# Antibody Fv design against a YggL family protein

Target, a YggL family protein from unclassified Caballeronia: MAKNYNRRQRKKLHLGEFQELVFRARAQLVQALDAEQIDILIDTFLEECVEANGMLVCGGINEDGLAFCVQSERLRGSATDSQREIMRQWLEGRPEFIDIEISALMDGWYGYPDD

Starting Fv, with heavy (HC) and light (LC) chains each numbered sequentially: VH: QVQLQQSDAELVKPGASVKISCKASGYTFTNLNLHWAKQKPEQGLEWIGYIYPGSGKTKYNEKFKGKATLTADKSSSTAYMQLNSLTSEDSAVYFCKRNDPKHWGQGTTLTVSS VL: DIQMTQSPASLSVSVGETVTITCRASENIRNMLAWYQQKQGKSPQLLVYAASRLADGVPSRFSGSGSGTQYSLKINSLQSEDFGSYYCQHYLLDLLTFGGGTRLEIK

The predicted pose of the binder on its target:
């Protein structure tokens, strides 16, 4: 994205080749789980879905469901459509979740324009 | 279009070992647990254990520890169950199934005959 | 491990009757329960999951209910194709246990 900014400016402003893409993941629980069961589910999610596939997440799981913002674990990296599909398939394969929603990739610093 | 295709029926002698395969397609093999179950003729289903192909992590029903060994080959998207020291009590149909309740393999009949 | 007790073990009934099969879990399984139909020589076919959700393509004469430790499968107006074996199964947090099964036979 070479506009009126030089490379140094683009890097500091997170523009062009320095864009960092993220996505959101949401799901509902079939039924509320107790705190110990939630801890097991979170640990399993982090190990099998997130860490194994080069993701970092911010968010949580509570009695109503799961909500995370997902980014690449690589410094200045972008999340990918492959990671979106991995997340979707992992959640869809877990019987604890329903109503799974995976967003499109979006700019993690600025969001997307309204076009 | 998820499919779990199991290997053909086996006829083996007591004391031998056998390796049953379950080839997965239509999903990311490394993302989900794959379970195995046993069904003796005219009897119910017993859970044997699972493997998580992403890491090779396994969990077994205590009854089947030492009898069954679960492995997975990521490159061929194939899970395996090895049964050792076969006896007539091991004659059964063996199923693989995905972690979700819907997707089952077609079953592999094992006959242990002297 | 969670034990599943399924009853009755067998049932002899006529076409058109209503049948109820039950499963009791030794612990709360949080509605993580499936019901299967199995025809002789075939793999189990999913009828109900999450205790009460009907799987795609399953006739509405089948229904599941229950919560906690007590669950039921009901078949209204039994059809000739409904004879066979039925199993409940819990699947809470990657652990699976099957009920003992129910053979549904023509009277």
């Amino acid at each position: 994205m070479a506009k009126n900014y030089n490379r140094r400016q683009r890097k500091k402003l997170h523009l062009g080749e320095f864009q960092e893409l993220v996505f959101r993941a949401r799901a509902q629980l079939v039924q509320a789980l107790d705190a110990e069961q939630i801890d097991i589910l979170i640990d399993t999610f982090l190990e099998e879905c997130v860490e194994a596939n080069g993701m970092l997440v911010c968010g949580g799981i509570n009695e109503d469901g799961l909500a995370f913002c997902v980014q690449s674990e690589r410094l200045r990296g972008s999340a990918t459509d492959s990671q979106r599909e991995i997340m979707r398939q992992w959640l869809e394969g877990r019987p604890e979740f329903i109503d799974i929603e995976i967003s499109a990739l979006m700019d993690g610093w600025y969001g997307y324009p309204d076009d | 279009q998820v499919q779990l295709q199991q290997s053909d029926a086996e006829l083996v002698k007591p004391g031998a070992s056998v390796k049953i395969s379950c080839k997965a397609s239509g999903y990311t093999f490394t993302n989900l647990n794959l379970h195995w179950a046993k069904q003796k003729p005219e009897q119910g289903l017993e859970w044997i254990g699972y493997i998580y192909p992403g890491s090779g992590k396994t969990k077994y029903n205590e009854k089947f520890k030492g009898k069954a060994t679960l492995t997975a080959d990521k490159s061929s998207s194939t899970a395996y169950m090895q049964l050792n020291s076969l006896t007539s009590e091991d004659s059964a149909v063996y199923f693989c199934k995905r972690n979700d309740p819907k997707h089952w393999g077609q079953g592999t009949t094992l006959t242990v005959s002297s | 491990d969670i034990q599943m007790t399924q009853s009755p073990a067998s049932l002899s009934v006529s076409v058109g009757e209503t049948v109820t099969i039950t499963c009791r879990a030794s612990e709360n399984i949080r509605n993580m329960l499936a019901w299967y139909q199995q025809k002789q020589g075939k793999s189990p076919q999913l009828l109900v999951y999450a205790a009460s959700r009907l799987a795609d393509g399953v006739p509405s004469r089948f229904s599941g209910s229950g919560s906690g430790t007590q669950y039921s499968l009901k078949i209204n107006s039994l059809q000739s194709e409904d004879f066979g074996s039925y199993y409940c199964q819990h699947y809470l947090l990657d652990l699976l246990t099957f009920g003992g099964g129910t053979r549904l036979e023509i009277k």

All structures and effects on binding came from computational prediction, not laboratory measurement.

## 1. LC p.Arg30Asn + LC p.Leu93Arg

LC Arg30 formed a salt bridge with target Asp34, hydrogen-bonded to the Ala32 backbone and contacted Leu33. LC Leu93 rested against helical target residues Gln37 and Ile40. Predicted binding was far worse than that of the starting design, the first template. No reliable pose emerged; losing the ion pair or charging a nonpolar contact could each have contributed.

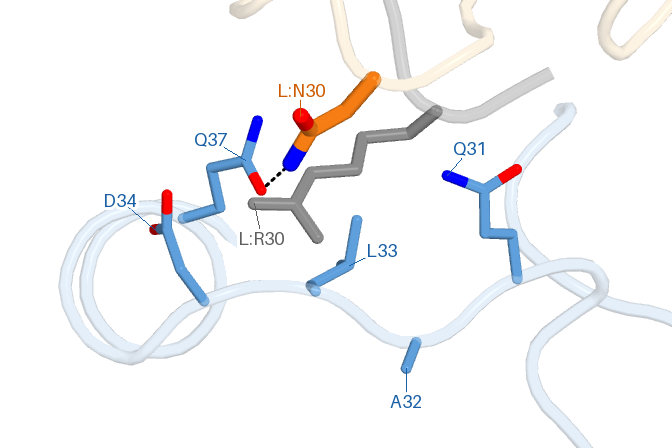
LC p.Arg30Asn near target Ala32, Leu33 and Asp34, with the old side chain gray, the new one orange and target residues blue. Dashes in these pictures mark polar contacts in a single prediction; only those that persist from model to model count as bonds in the text.

## 2. HC p.Pro101Ile

HC Pro101, in CDR-H3, only grazed target Pro95. The edit severely impaired predicted binding and left the pose uncertain. So slight a contact did not explain this, although proline's rigidity may have shaped the loop.

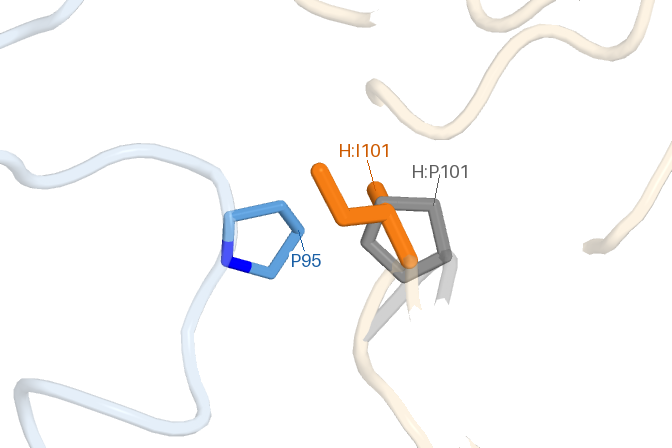
HC p.Pro101Ile near target Pro95, with the variant overlaid on the earlier design's pose.

## 3. LC p.Leu92Asn

LC Leu92, in CDR-L3, had marginal contact with target Gln37. Modelling suggested much poorer binding, without a dependable pose. The contacts offered little explanation; the loop may have needed a hydrophobic residue here.

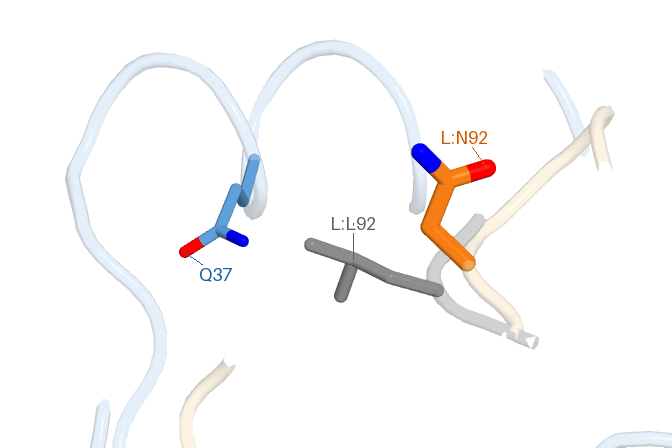
LC p.Leu92Asn near target Gln37.

## 4. HC p.Asn31Tyr + LC p.Arg53Leu

HC Asn31 hydrogen-bonded to the target Ile86 backbone and lay against Trp90, while LC Arg53 contacted target Ile98. The candidate was predicted to bind less strongly than the template. It could not be placed reliably. Tyrosine may have crowded the target helix, but the two edits were not separable.

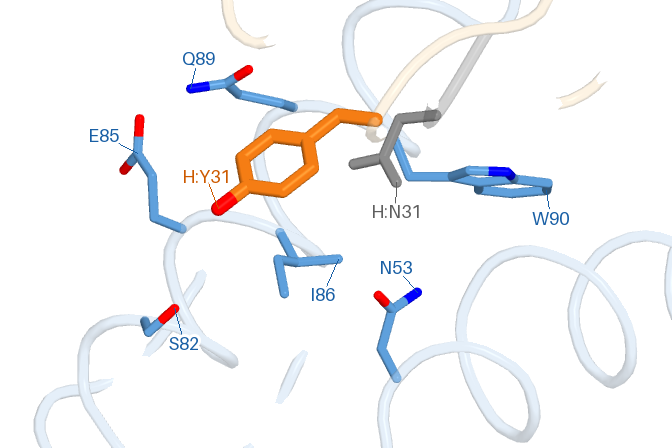
HC p.Asn31Tyr near target Ile86, Gln89 and Trp90.

## 5. HC p.Asp100Glu + LC p.Ala50Ile

HC Asp100 brushed target Gly93, and LC Ala50 brushed target Val30. The pair was predicted to reduce affinity sharply. The pose was unresolved; both edits enlarged a side chain, possibly where there was little room.

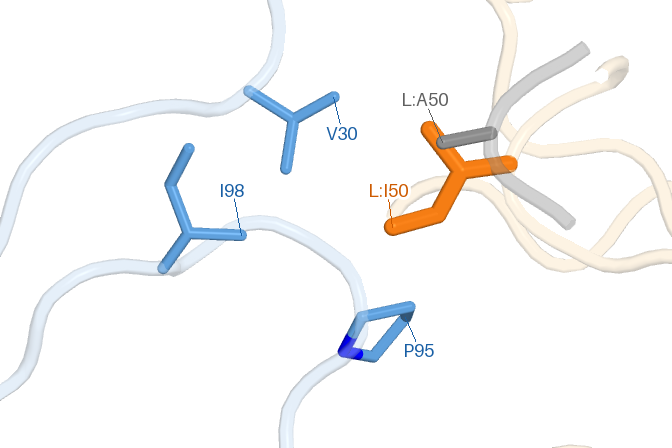
LC p.Ala50Ile near target Val30, Pro95 and Ile98.

## 6. HC p.Thr28Ile + LC p.Asp94Asn

HC Thr28 hydrogen-bonded to target Gln89 through both side chain and backbone. LC Asp94 formed a salt bridge with target Arg94 but lay near the like charge of Glu96. Predicted binding was better than the template's, and both edits were carried forward.

HC Ile28 kept the backbone bond and packed against target Ile86 and Gln89, while LC Asn94 hydrogen-bonded to target Arg94 and Glu96. Added nonpolar contact or relieved repulsion may have outweighed a lost bond between HC Tyr52 and the target Glu48 backbone.

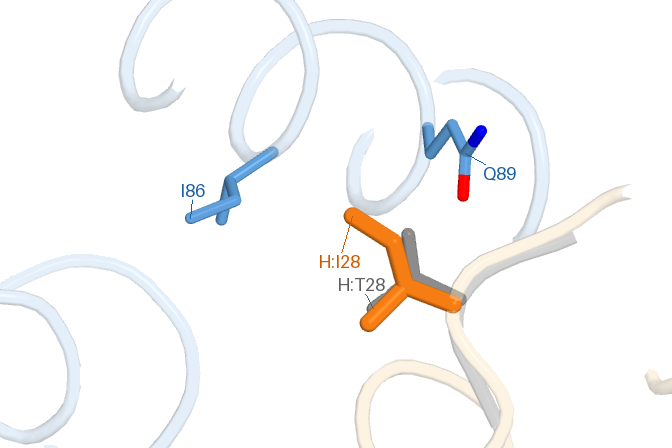
HC p.Thr28Ile near target Ile86 and Gln89.

## 7. HC p.Ile28Gln + HC p.Tyr52Asn

HC Ile28 lay against target Ile86 and Gln89, and HC Tyr52 against target Glu48. These edits impaired predicted binding. HC Gln28 gained a hydrogen bond to target Asn53 but stopped packing on Gln89, and HC Asn52 scarcely reached target Glu48. New polar contacts, including a salt bridge from HC Lys57 to target Glu47, apparently did not replace the lost packing.

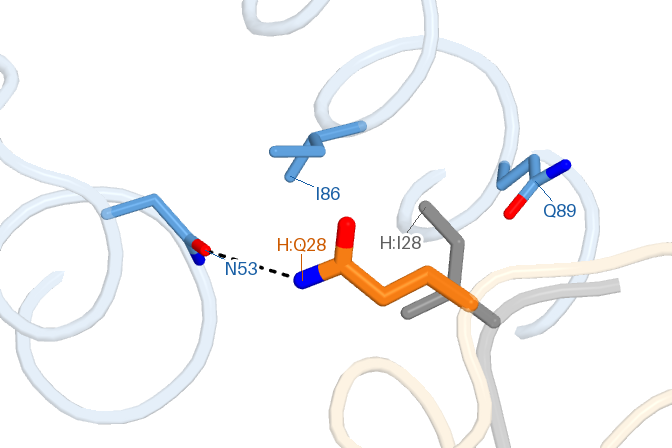
HC p.Ile28Gln near target Asn53, Ile86 and Gln89.

## 8. HC p.Asn31Phe

HC Asn31, in CDR-H1, contacted the target Ile86 backbone and Trp90. The model suggested far poorer binding and gave no trustworthy pose. Together with the earlier tyrosine, this implied that an aromatic ring was too bulky beside this helix.

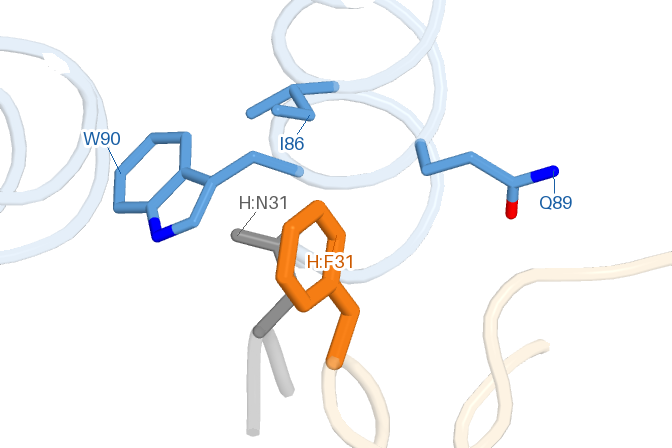
HC p.Asn31Phe near target Ile86, Gln89 and Trp90.

## 9. HC p.Asn31Val + LC p.Met32Leu

HC Asn31 again started beside target Ile86 and Trp90, while LC Met32 touched target Val30, Leu33 and Glu96. The candidate was predicted to bind much more strongly and became the template.

HC Val31 packed against target Gln89 and Trp90 without the former hydrogen bond, and LC Leu32 retained target Val30 and Glu96. The LC Leu93 backbone also gained a bond to target Glu96. Compact aliphatic side chains plausibly fitted these surfaces better, though neither edit was tested alone.

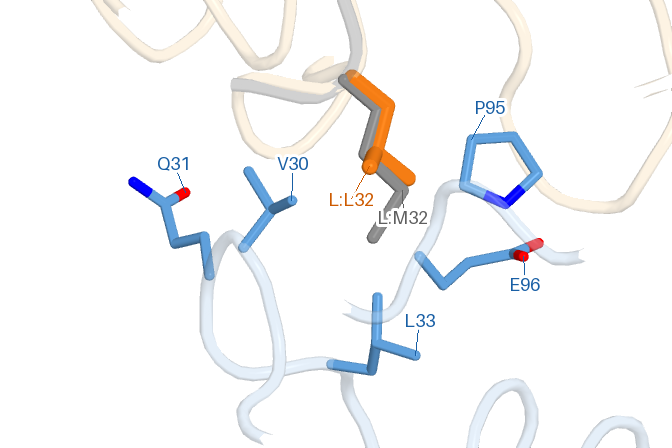
LC p.Met32Leu near target Val30, Leu33 and Glu96.

## 10. HC p.Val31Phe + HC p.Asn99Gln

HC Val31 sat against target Gln89 and Trp90, and HC Asn99 hydrogen-bonded to the target Gly93 backbone. The edits were predicted to reduce affinity greatly. No reliable pose was found, consistent with aromatic crowding at HC position 31, although the longer glutamine may also have contributed.

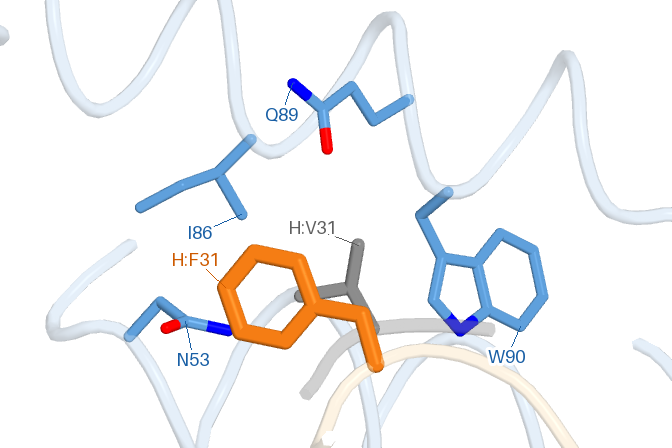
HC p.Val31Phe near target Ile86, Gln89 and Trp90.

## 11. LC p.Tyr91Ile

LC Tyr91, in CDR-L3, rested on target Pro95. Predicted binding was better than the template's, and the edit was retained.

LC Ile91 kept that contact, while LC Leu92 gained target Glu96 and LC Leu93 gained target Leu41. The smaller side chain probably let the loop settle closer. The gain came despite losing the salt bridge from LC Arg30 to target Asp34, and HC contacts with target Trp90 and Pro95.

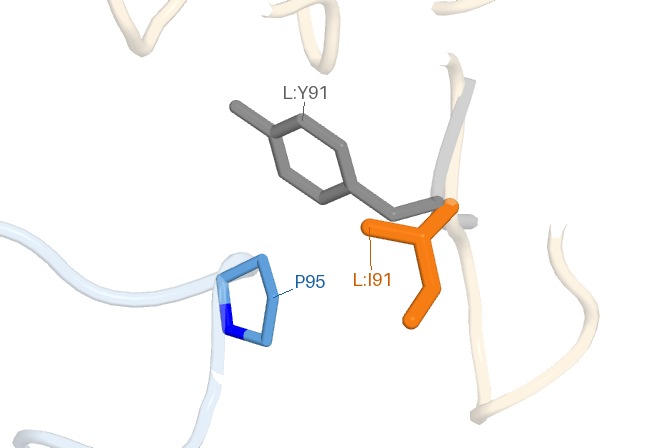
LC p.Tyr91Ile near target Pro95.

## 12. HC p.Ile28Arg + HC p.Asn99Gln

HC Ile28 now covered target Glu85, Ile86 and Gln89, and HC Asn99 bonded to the target Gly93 backbone. A large impairment of predicted binding followed. HC Arg28 hydrogen-bonded to target Ser82 but lost Glu85, while HC Gln99 traded the Gly93 bond for contact with target Pro95. One extra methylene may have misplaced the amide, but either edit could have been responsible.

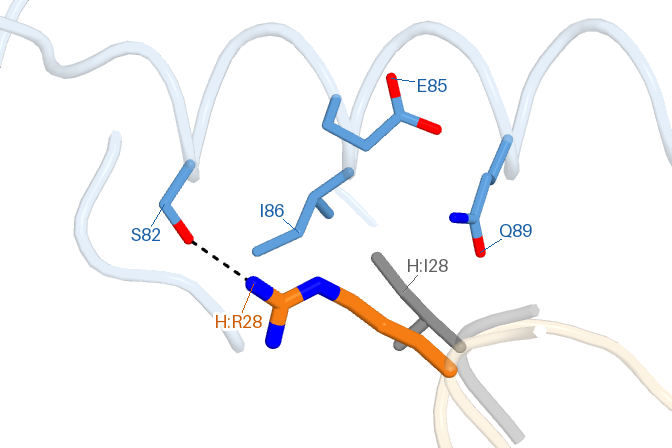
HC p.Ile28Arg near target Ser82, Glu85, Ile86 and Gln89.

## 13. LC p.Arg53His + LC p.Asn94Asp

In this template, LC Arg53 formed a salt bridge with target Asp99, and LC Asn94 hydrogen-bonded to target Arg94. Modelling suggested essentially unchanged binding, and the template was kept. LC His53 contacted target Ile98 instead, while LC Asp94 regained both its salt bridge to target Arg94 and its proximity to acidic Glu96. The changes may have offset each other, or each may have mattered little.

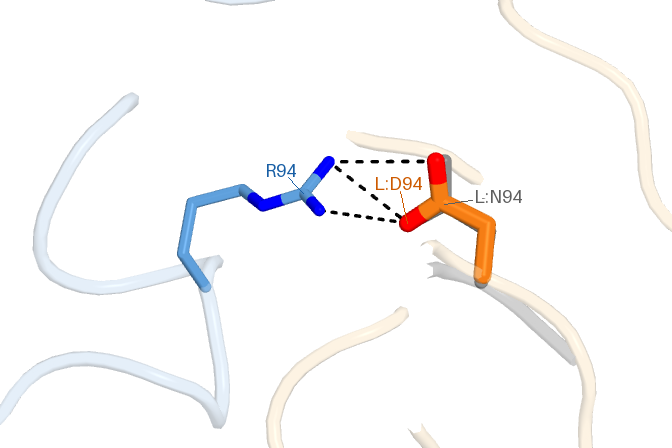
LC p.Asn94Asp near target Arg94.

## 14. LC p.Leu93Arg

LC Leu93 packed against target Gln37, Ile40 and Leu41, and its backbone bonded to Glu96. The candidate was predicted to bind far less strongly than the template. LC Arg93 kept only a glancing contact with target Gln37, and the returning salt bridge from LC Arg30 to target Asp34 did not compensate. This largely hydrophobic patch appeared unsuited to a charged side chain, which could also account for candidate 1.

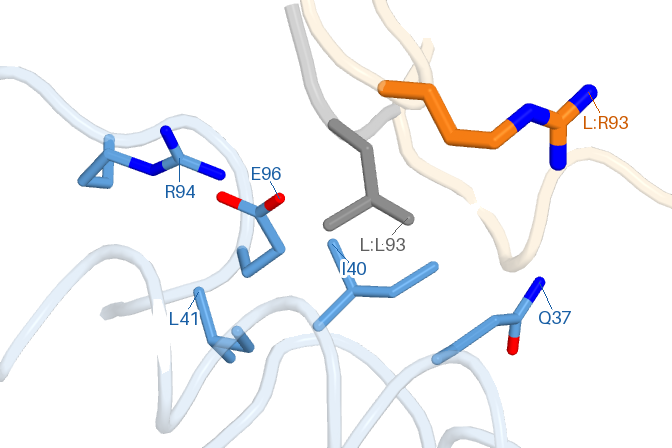
LC p.Leu93Arg near target Gln37, Ile40, Leu41 and Glu96.

## 15. HC p.Ile28Leu

HC Ile28 lay along target Glu85, Ile86 and Gln89. The edit was predicted to preserve affinity, and the template stayed. HC Leu28 reproduced the same contacts, including the backbone bond to target Gln89, suggesting that aliphatic character mattered more than branching.

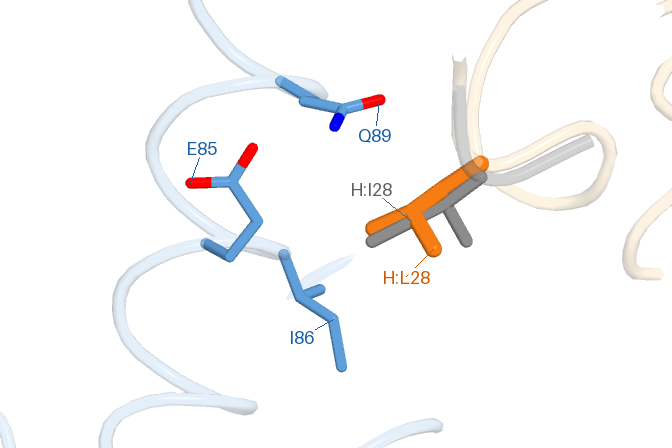
HC p.Ile28Leu near target Glu85, Ile86 and Gln89.

## 16. HC p.Ile28Lys + HC p.Asn99Ala

HC Ile28 covered the same helical patch, and HC Asn99 bonded to the target Gly93 backbone. Predicted binding was worse than the template's. HC Lys28 reached target Asn53 but gave up packing on Glu85 and Gln89. HC Ala99, lacking a side-chain donor, only skimmed target Gly93 and Pro95. Either loss could have explained the decline.

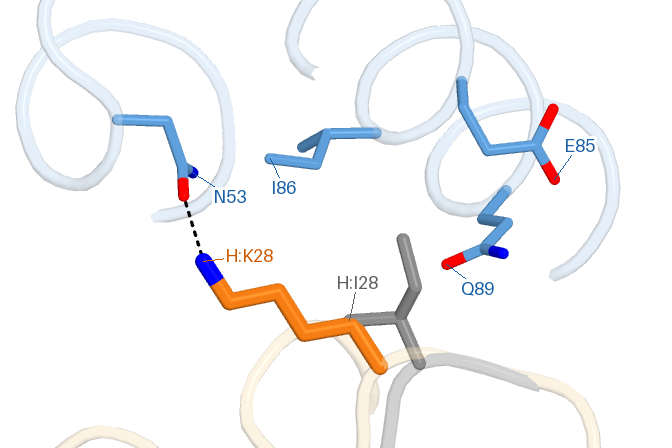
HC p.Ile28Lys near target Asn53, Glu85, Ile86 and Gln89.

## 17. HC p.Asn99Asp + LC p.Asn28Ser

HC Asn99 bonded to the target Gly93 backbone, whereas LC Asn28 hardly met target Gln31. The pair impaired predicted binding. HC Asp99 lost the bond and LC Ser28 made no stable contact, although HC Asp100 gained a backbone bond to target Gly93. Aspartate cannot ordinarily donate a side-chain hydrogen bond to a carbonyl, a plausible but unisolated cause.

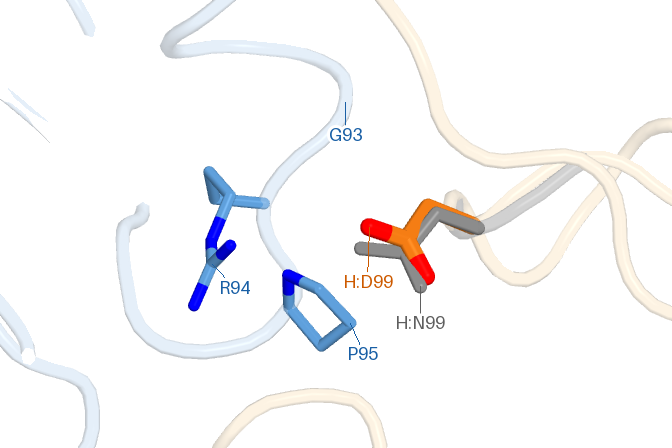
HC p.Asn99Asp near target Gly93, Arg94 and Pro95.

## Final design and target preferences

Candidate 11 was the best overall, with a confidently modelled interface and far better predicted binding than the start. It carried HC p.Thr28Ile + HC p.Asn31Val + LC p.Met32Leu + LC p.Tyr91Ile + LC p.Asp94Asn.

Final sequence: VH: QVQLQQSDAELVKPGASVKISCKASGYIFTVLNLHWAKQKPEQGLEWIGYIYPGSGKTKYNEKFKGKATLTADKSSSTAYMQLNSLTSEDSAVYFCKRNDPKHWGQGTTLTVSS VL: DIQMTQSPASLSVSVGETVTITCRASENIRNLLAWYQQKQGKSPQLLVYAASRLADGVPSRFSGSGSGTQYSLKINSLQSEDFGSYYCQHILLNLLTFGGGTRLEIK

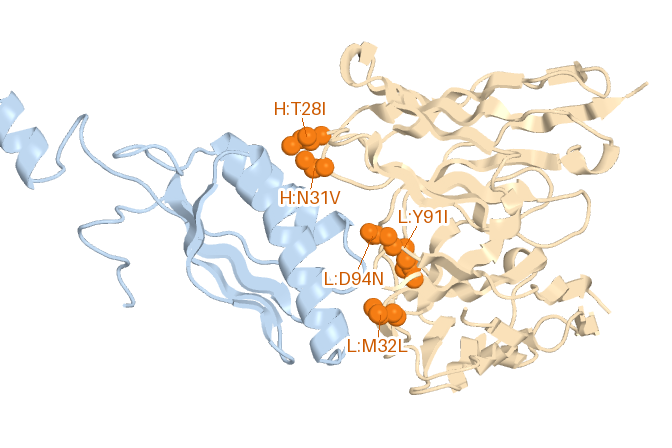
The final complex, with the target pale blue, the binder pale orange and side chains differing from the start as orange spheres.

The predictions favored aliphatic packing on the target's helices: isoleucine or leucine at HC position 28 against target Glu85, Ile86 and Gln89, compact valine at HC 31 beside Gln89, and leucine at LC 93 against target Gln37, Ile40 and Leu41. On the target's loops, they favored isoleucine at LC 91 against Pro95 and leucines at LC 32 and 92 around Val30, Leu33 and Glu96.

The favored design also kept HC Asn99 bonded to the target Gly93 backbone; every candidate replacing it fared worse, though each carried a second edit. Salt bridges appeared less decisive, and either asparagine or aspartate at LC 94 could engage target Arg94.

The predictions argued against aromatic rings at HC 31, arginine at LC 93, asparagine at LC 92 and isoleucine in place of HC Pro101. On the weaker evidence of paired edits, they also disfavored long polar side chains at HC 28, shrinking HC Tyr52, and enlarging HC Asp100 and LC Ala50.